Side chains at the interface of a minibinder and a DUF11 protein

The target is a bacterial DUF11 domain-containing protein, and this sequence may represent just one of its domains: MKKIMMLMLVFLATLLTYGQQPLELKIMAGADRPNTEPEQFYVLRITNIGSNNASFKISAKDKNCDGLSPEVQVPLAKRLLKKDKVSELNNTVLGSGDILNFYLKLSRNNNSLNNKWNCTEVKAVANNGTVLSNTILIKSLIPDPSKFN

The starting design is a 93-residue helical minibinder: MSLKEKLFELMEKFIDAAVKLDDKALLAYFELAELADSYDDDEELEEFLEELEEVYEELKEKYEKEGSEEKLIFARQIFNYLKAKVRRKKARQ

Modelled complex:
């Protein structure tokens, strides 16, 4: 009996350590608009699954798409927006158990970027650069809008 | 092959290729655009939208069971593209 209880406590402890990052970042919805349009919105959710307030900003940066050469990849302009789709999402504080939904807006920098790929890495970081969340990768295909209309 | 079966097959081809960053995604995208272009009158276009919605819901259920957020995103992308394309075509009638 006591050996079984000790094994259960160790097992429970290992389950608790799997969620070491205090913030959980998820894609809730993608592609509000056809990807032939110059702008695209992704609905993201960040949840504080830790026990303390978390102060963070969202980092969204171009990342090399694995297995693709540079000439078939393009950067996208990135804005982090509150749920009104207008106000910038800046450094913020999220209490334990709280949820924040927000938008990542990806925009084409020019219309000559046809049939290219973009990979965008998204994560939450503290002011000192510490990564506070899992990382998500958003893959975008940017088709020729004139060919698909 | 029925419209629903064609949509399911081609949309899956697009999604499966897109998550791999495979240029076959562009081919599937083009084939879907051509499929939508092959329909012209209001009744055909309305049927297209109905079948597209059904296929999209089936793909959503499938990818939710797989736990694939990437596939869900690409499914929504191609769904919104086709819906907007067909709606624009209907409005020109």
């Amino acid at each position: 009996m006591k050996k079984i209880m000790m094994l259960m406590l160790v097992f429970l402890a290992t389950l608790l350590t799997y969620g070491q990052q205090p913030l959980e970042l998820k894609i809730m919805a993608g592609a509000d608009r056809p990807n032939t349009e110059p702008e695209q919105f992704y609905v993201l959710r960040i949840t504080n699954i830790g026990s303390n307030n978390a102060s963070f900003k969202i980092s969204a940066k171009d990342k090399n798409c694995d297995g693709l050469s540079p000439e078939v990849q393009v950067p996208l302009a990135k804005r982090l927006l509150k749920k009104d789709k207008v106000s910038e999402l800046n450094n913020t504080v999220l209490g334990s158990g709280d949820i924040l939904n927000f938008y990542l807006k990806l925009s084409r920098n020019n219309n000559s970027l046809n049939n290219k790929w973009n990979c965008t890495e998204v994560k939450a970081v503290a002011n000192n650069g510490t990564v506070l969340s899992n990382t998500i990768l958003i893959k975008s295909l940017i088709p020729d809008p004139s060919k698909f209309n | 092959m029925s419209l629903k079966e064609k949509l399911f097959e081609l949309m899956e081809k697009f999604i499966d290729a897109a998550v791999k960053l495979d240029d076959k995604a562009l081919l599937a995208y083009f084939e879907l655009a051509e499929l939508a272009d092959s329909y012209d009158d209001d009744e055909e276009l309305e049927e297209f939208l109905e079948e597209l919605e059904e296929v999209y819901e089936e793909l959503k259920e499938k990818y939710e069971k797989e736990g694939s957020e990437e596939k869900l995103i690409f499914a929504r992308q191609i769904f919104n593209y086709l819906k907007a394309k067909v709606r624009r075509k209907k409005a020109r009638q």

The site on the target includes strands bearing W117, K139 and L141, a loop running from G30 to T36, and a helical patch at K147 and F148. All structures and binding effects here are computed, with none measured in the laboratory. Each variant is built on and compared with the baseline, the best design so far.

Problem: What does the substitution E70Y, in binder helix 4, do?

Solution: Predicted affinity falls. E70 rests against target K139 and forms a salt bridge with it, whereas tyrosine contacts target L137 and hydrogen bonds to its backbone. Binder R76 also loses its bridge to target D32. The new contacts apparently cannot replace the charge pairing.

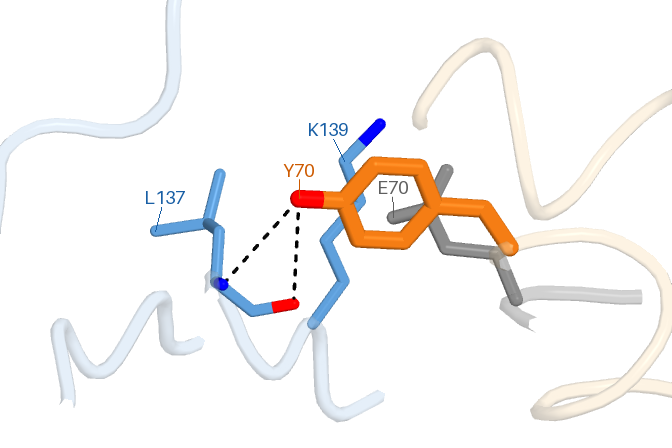
E70Y beside target L137 and K139, with the old side chain gray, the new one orange and target residues blue. Only one of the repeated predictions is pictured each time, with dashes for its possible hydrogen bonds; only those that persist from model to model count as bonds in the text.

Problem: How does E70P+R76V, both in helix 4, fare?

Solution: It underperforms in silico. Proline gives up the bridge to target K139. Valine touches target G30 but lacks arginine's hydrogen bond there and its bridge to target D32. Lost polar contacts or helix strain from proline could be responsible.

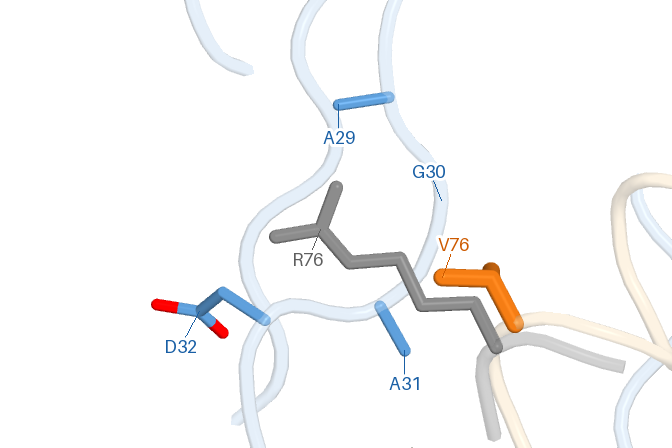
R76V beside target A29, G30, A31 and D32.

Problem: What follows from L21V+I73W, in a binder loop and helix 4?

Solution: Predicted affinity drops. L21 nestles among target C65, L68, W117, C119 and K139, and the shorter valine no longer reaches C119. Tryptophan keeps isoleucine's contact with target I27 and adds M28 and A29. Either looser loop packing or the added bulk may be the cost.

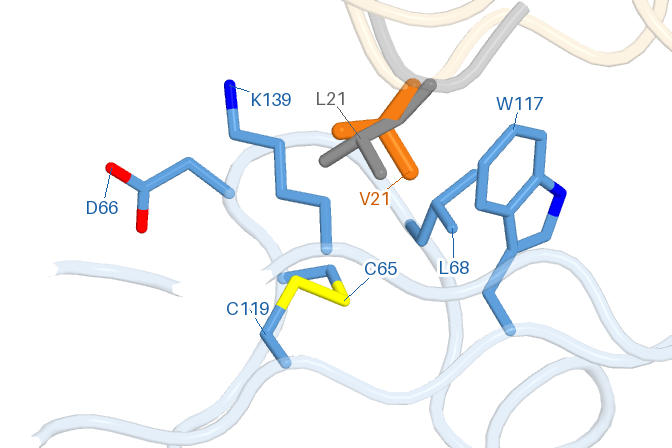
L21V among target C65, L68, W117, C119 and K139.

Problem: How does L21I+L26H, in that loop and helix 2, compare?

Solution: Predicted affinity is about unchanged. Isoleucine also misses target C119. Histidine retains leucine's contacts with target N115 and L141, adds K116 and hydrogen bonds to W117. Binder R76 loses its bridge to target D32, so gains and losses may cancel.

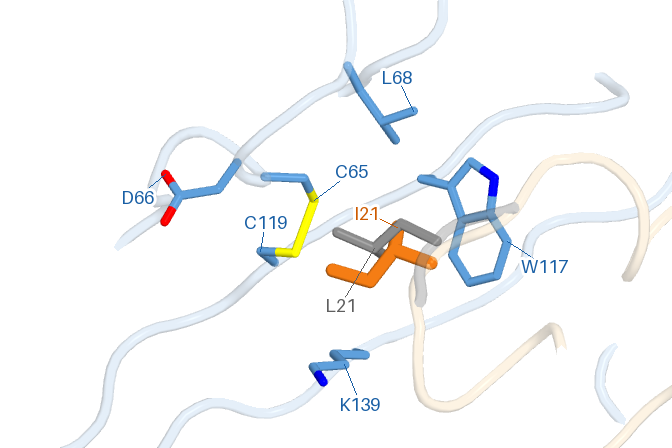
L21I among target C65, L68, W117, C119 and K139.

Problem: What happens when E34D+I73V shortens side chains in helices 2 and 4?

Solution: Predicted affinity rises, and both substitutions enter the baseline. E34 has no lasting partner, but aspartate forms a salt bridge with target K147. Position 73 moves from target I27 to G30. Binder A84 gains contact with target F148 as binder Y29 and F30 lose it, and R76 gives up target D32. The new charge pair plausibly helps, though neither substitution is tested alone.

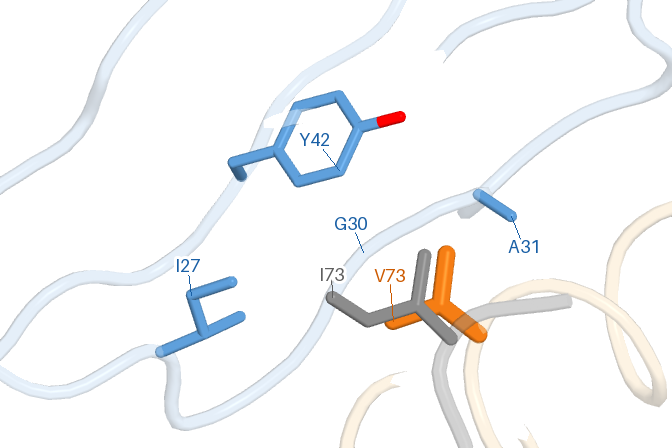
I73V near target I27, G30, A31 and Y42.

Problem: What is the effect of E70K+R92K, at opposite ends of helix 4?

Solution: The variant underperforms badly in silico, and the binder cannot be placed reliably. In the baseline, E70 pairs with target K139, while R92 only grazes target N149. Repulsion between the new K70 and target K139 is a reasonable suspect, but there are no new contacts to inspect.

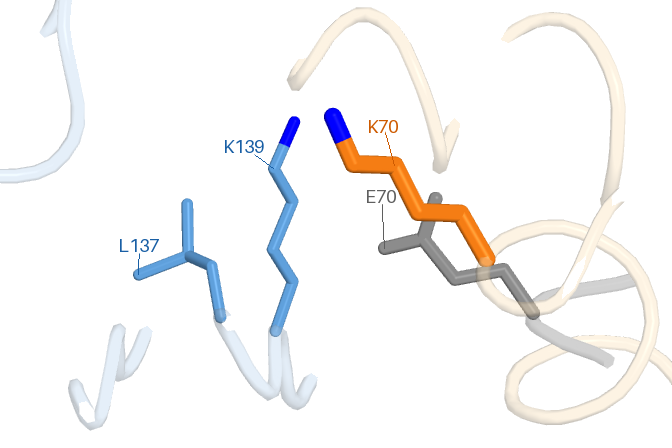
E70K with target L137 and K139.

Problem: What does E69V, in helix 4, change?

Solution: It outperforms the baseline in silico and is carried forward. Glutamate's salt bridge with target K26 gives way to valine packing against target I27. Binder N80 gains contact with target R33, while binder D23 loses its hydrogen bond to target W117. A small nonpolar group may suit this spot better than a charge.

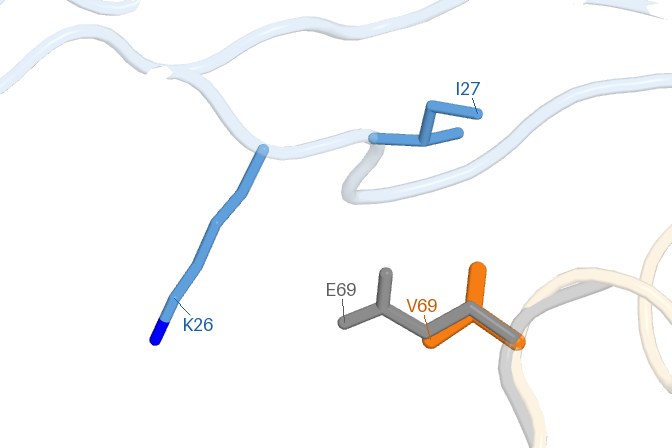
E69V beside target K26 and I27.

Problem: How does the charge reversal R76E, in helix 4, play out?

Solution: Predicted affinity falls sharply. Arginine hydrogen bonds to the backbone of target G30 and A31 and lies against A31 and D32. Glutamate keeps only the G30 contacts. An acid is probably unwelcome near target D32, and it cannot donate hydrogen bonds as arginine does.

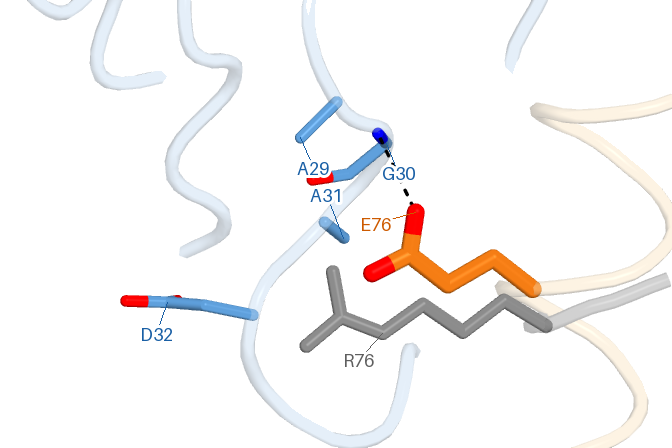
R76E beside target A29, G30, A31 and D32.

Problem: What comes of V19G+L21K, in helix 1 and the following loop?

Solution: Predicted affinity plunges, and no dependable bound arrangement emerges. In the baseline, V19 makes a backbone hydrogen bond to target K139, and L21 occupies the largely nonpolar patch around target W117. Glycine may loosen the helix, and lysine's charge would likely be costly to bury.

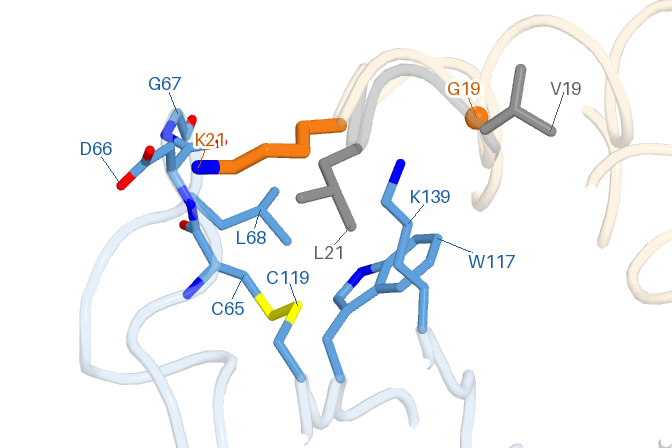
V19G+L21K laid onto the baseline's pose, near target C65, L68, W117, C119 and K139.

Problem: How does the binder respond to A18D in helix 1?

Solution: It underperforms by a wide margin in silico. Alanine's packing against target W117 becomes a hydrogen bond from aspartate, and binder F74 loses contact with the same tryptophan. That bond probably cannot repay the cost of stripping water from a charged group.

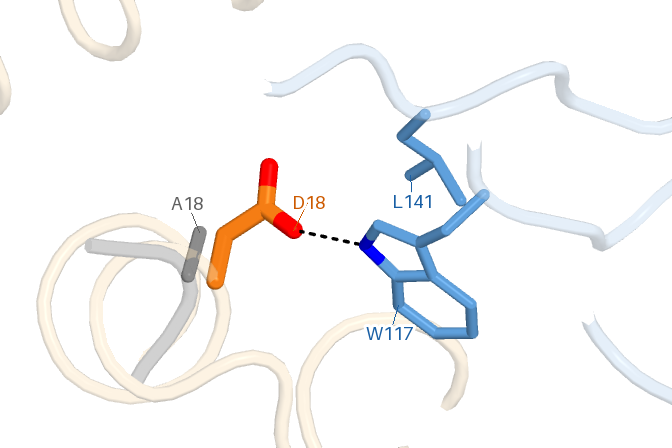
A18D beside target W117 and L141.

Problem: Where does L26I+N80V, in helices 2 and 4, lead?

Solution: Predicted affinity rises, making this variant the baseline. Position 26 keeps target N115 but releases L141. Valine preserves asparagine's packing against target R33 and P34 without its hydrogen bond to the A31 backbone. Binder Y29 gains hydrogen bonds to target N115 and the D144 backbone, while binder V69 and V73 lose their contacts. The benefit may be indirect and cannot be assigned to either substitution.

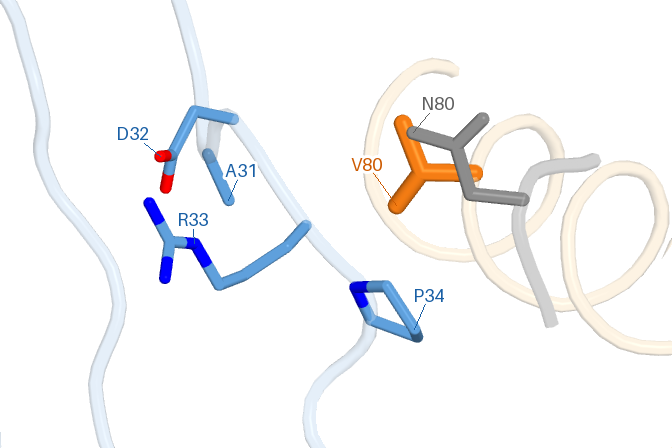
N80V beside target A31, D32, R33 and P34.

Problem: What does E70D+K85E do in helix 4?

Solution: Predicted affinity falls steeply. Aspartate still bridges to target K139 but no longer lies against it. K85 hydrogen bonds to the backbone of target K147 and F148, whereas glutamate merely brushes F148. Binder Y29 also loses its newly gained bonds. Keeping the charge pair at position 70 is evidently not enough.

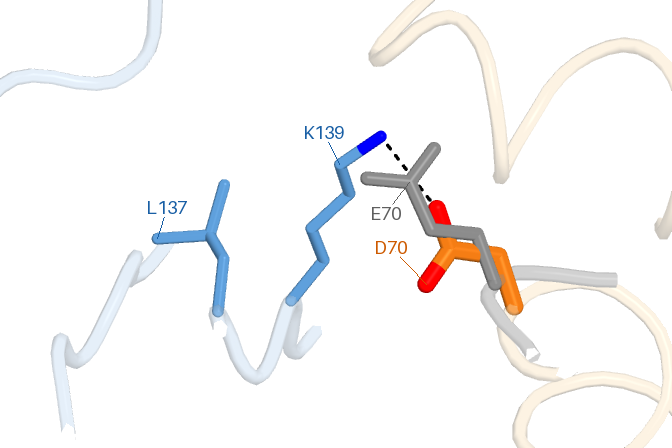
E70D beside target L137 and K139.

Problem: How do the two helix 4 histidines of F74H+R76H perform?

Solution: They underperform the baseline in silico. F74 spans target W117, K139 and S140, while histidine reaches only K139. H76 retains arginine's contact with target G30 and its bond to the A31 backbone. This points to lost packing at position 74, without proving it.

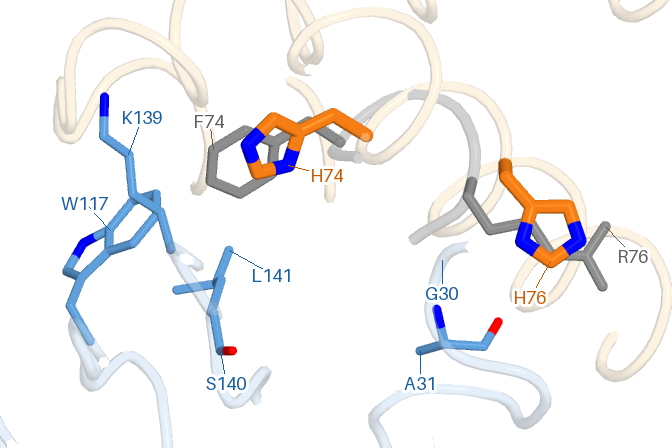
F74H+R76H near target G30, A31, W117, K139 and S140.

Problem: What results from A18M+Y29H, in helices 1 and 2?

Solution: The variant roughly ties the baseline in silico and is not kept. Methionine extends alanine's contact with target W117 to L141. Histidine keeps target P143 but trades tyrosine's hydrogen bonds to N115 and D144 for a bond to N35. The substitutions may each be neutral or may offset one another.

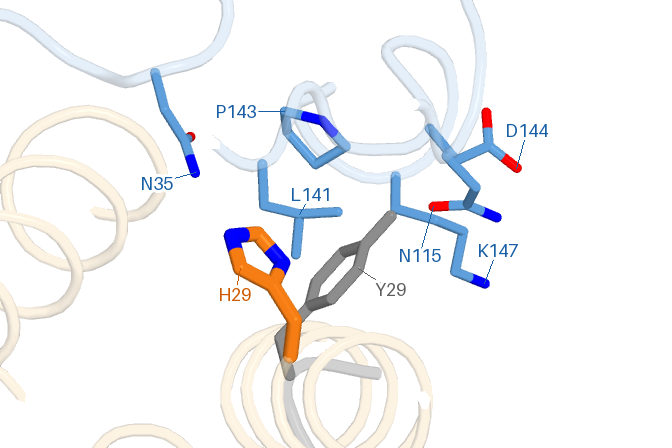
Y29H among target N35, N115, L141, P143 and D144.

Problem: How does D34N+R76H, in helices 2 and 4, turn out?

Solution: There is a large fall in predicted affinity. Neutral asparagine loses the salt bridge to target K147. Histidine keeps the bond to target A31 but leaves G30, and binder Y29 switches its hydrogen bonding to target N35. R76H also appears in the milder F74H+R76H, which hints that the charge at position 34 matters.

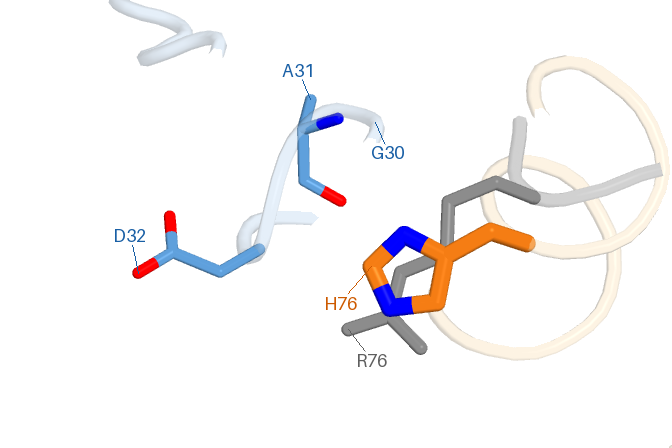
R76H beside target G30, A31 and D32.

Problem: What happens when A18L+L21F enlarges side chains in helix 1 and the loop?

Solution: The pair underperforms in silico. L18 keeps target W117 and adds L141, and F21 touches the same target residues as L21. Binder Y29 loses its bonds to target N115 and D144. The local contacts do not explain the decline, though extra bulk may shift the binder.

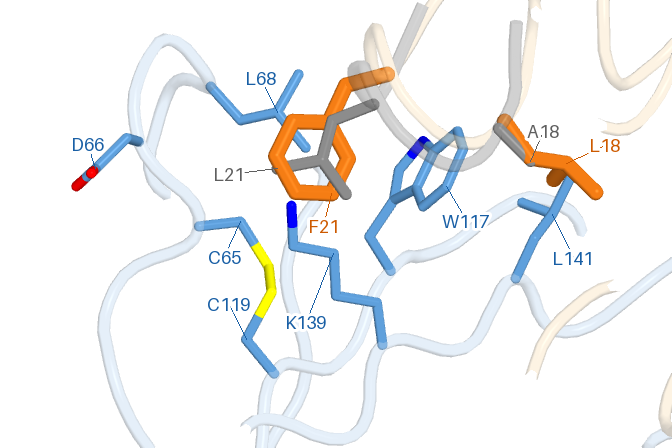
A18L+L21F among target C65, L68, W117, C119, K139 and L141.

The best design overall carries L26I+E34D+E69V+I73V+N80V. It far outperforms the start in silico, and its interface is confidently predicted: MSLKEKLFELMEKFIDAAVKLDDKAILAYFELADLADSYDDDEELEEFLEELEEVYEELKEKYEKEGSVEKLVFARQIFVYLKAKVRRKKARQ

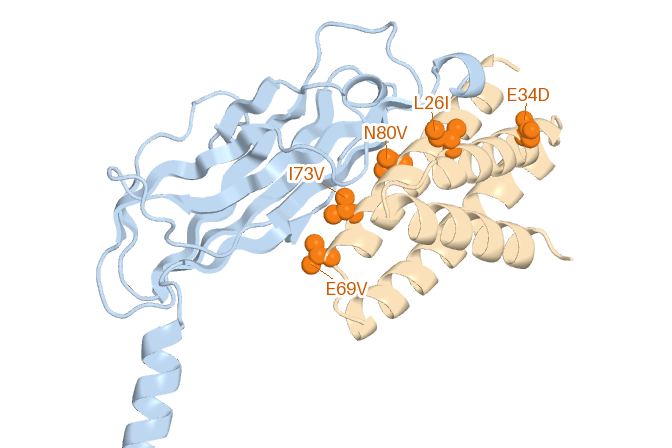
The final complex, with the target pale blue, the binder pale orange and side chains that differ from the start as orange spheres.

For this target, the predictions favor a closely fitted nonpolar center, with binder A18, L21 and F74 around target W117. Beside it they favor acids facing lysines, with binder E70 at target K139 and binder D34 at target K147. They also favor hydrogen bond donors facing the target backbone, with binder R76 at target A31 and binder K85 at target K147 and F148. Binder Y29 bonds to target N115 and D144, although histidine is tolerated there alongside A18M. Branched nonpolar residues suit binder positions 26, 69, 73 and 80, but only V69 is tested alone, and neither it nor V73 keeps a steady contact in the final model.

Single substitutions give the clearest predicted warnings: avoid an acid at binder position 18 or 76, and tyrosine at 70. Paired substitutions suggest, less firmly, avoiding other replacements for E70, a change of size or charge at 21, histidine at 74, a neutral residue at 34 and an acid at 85.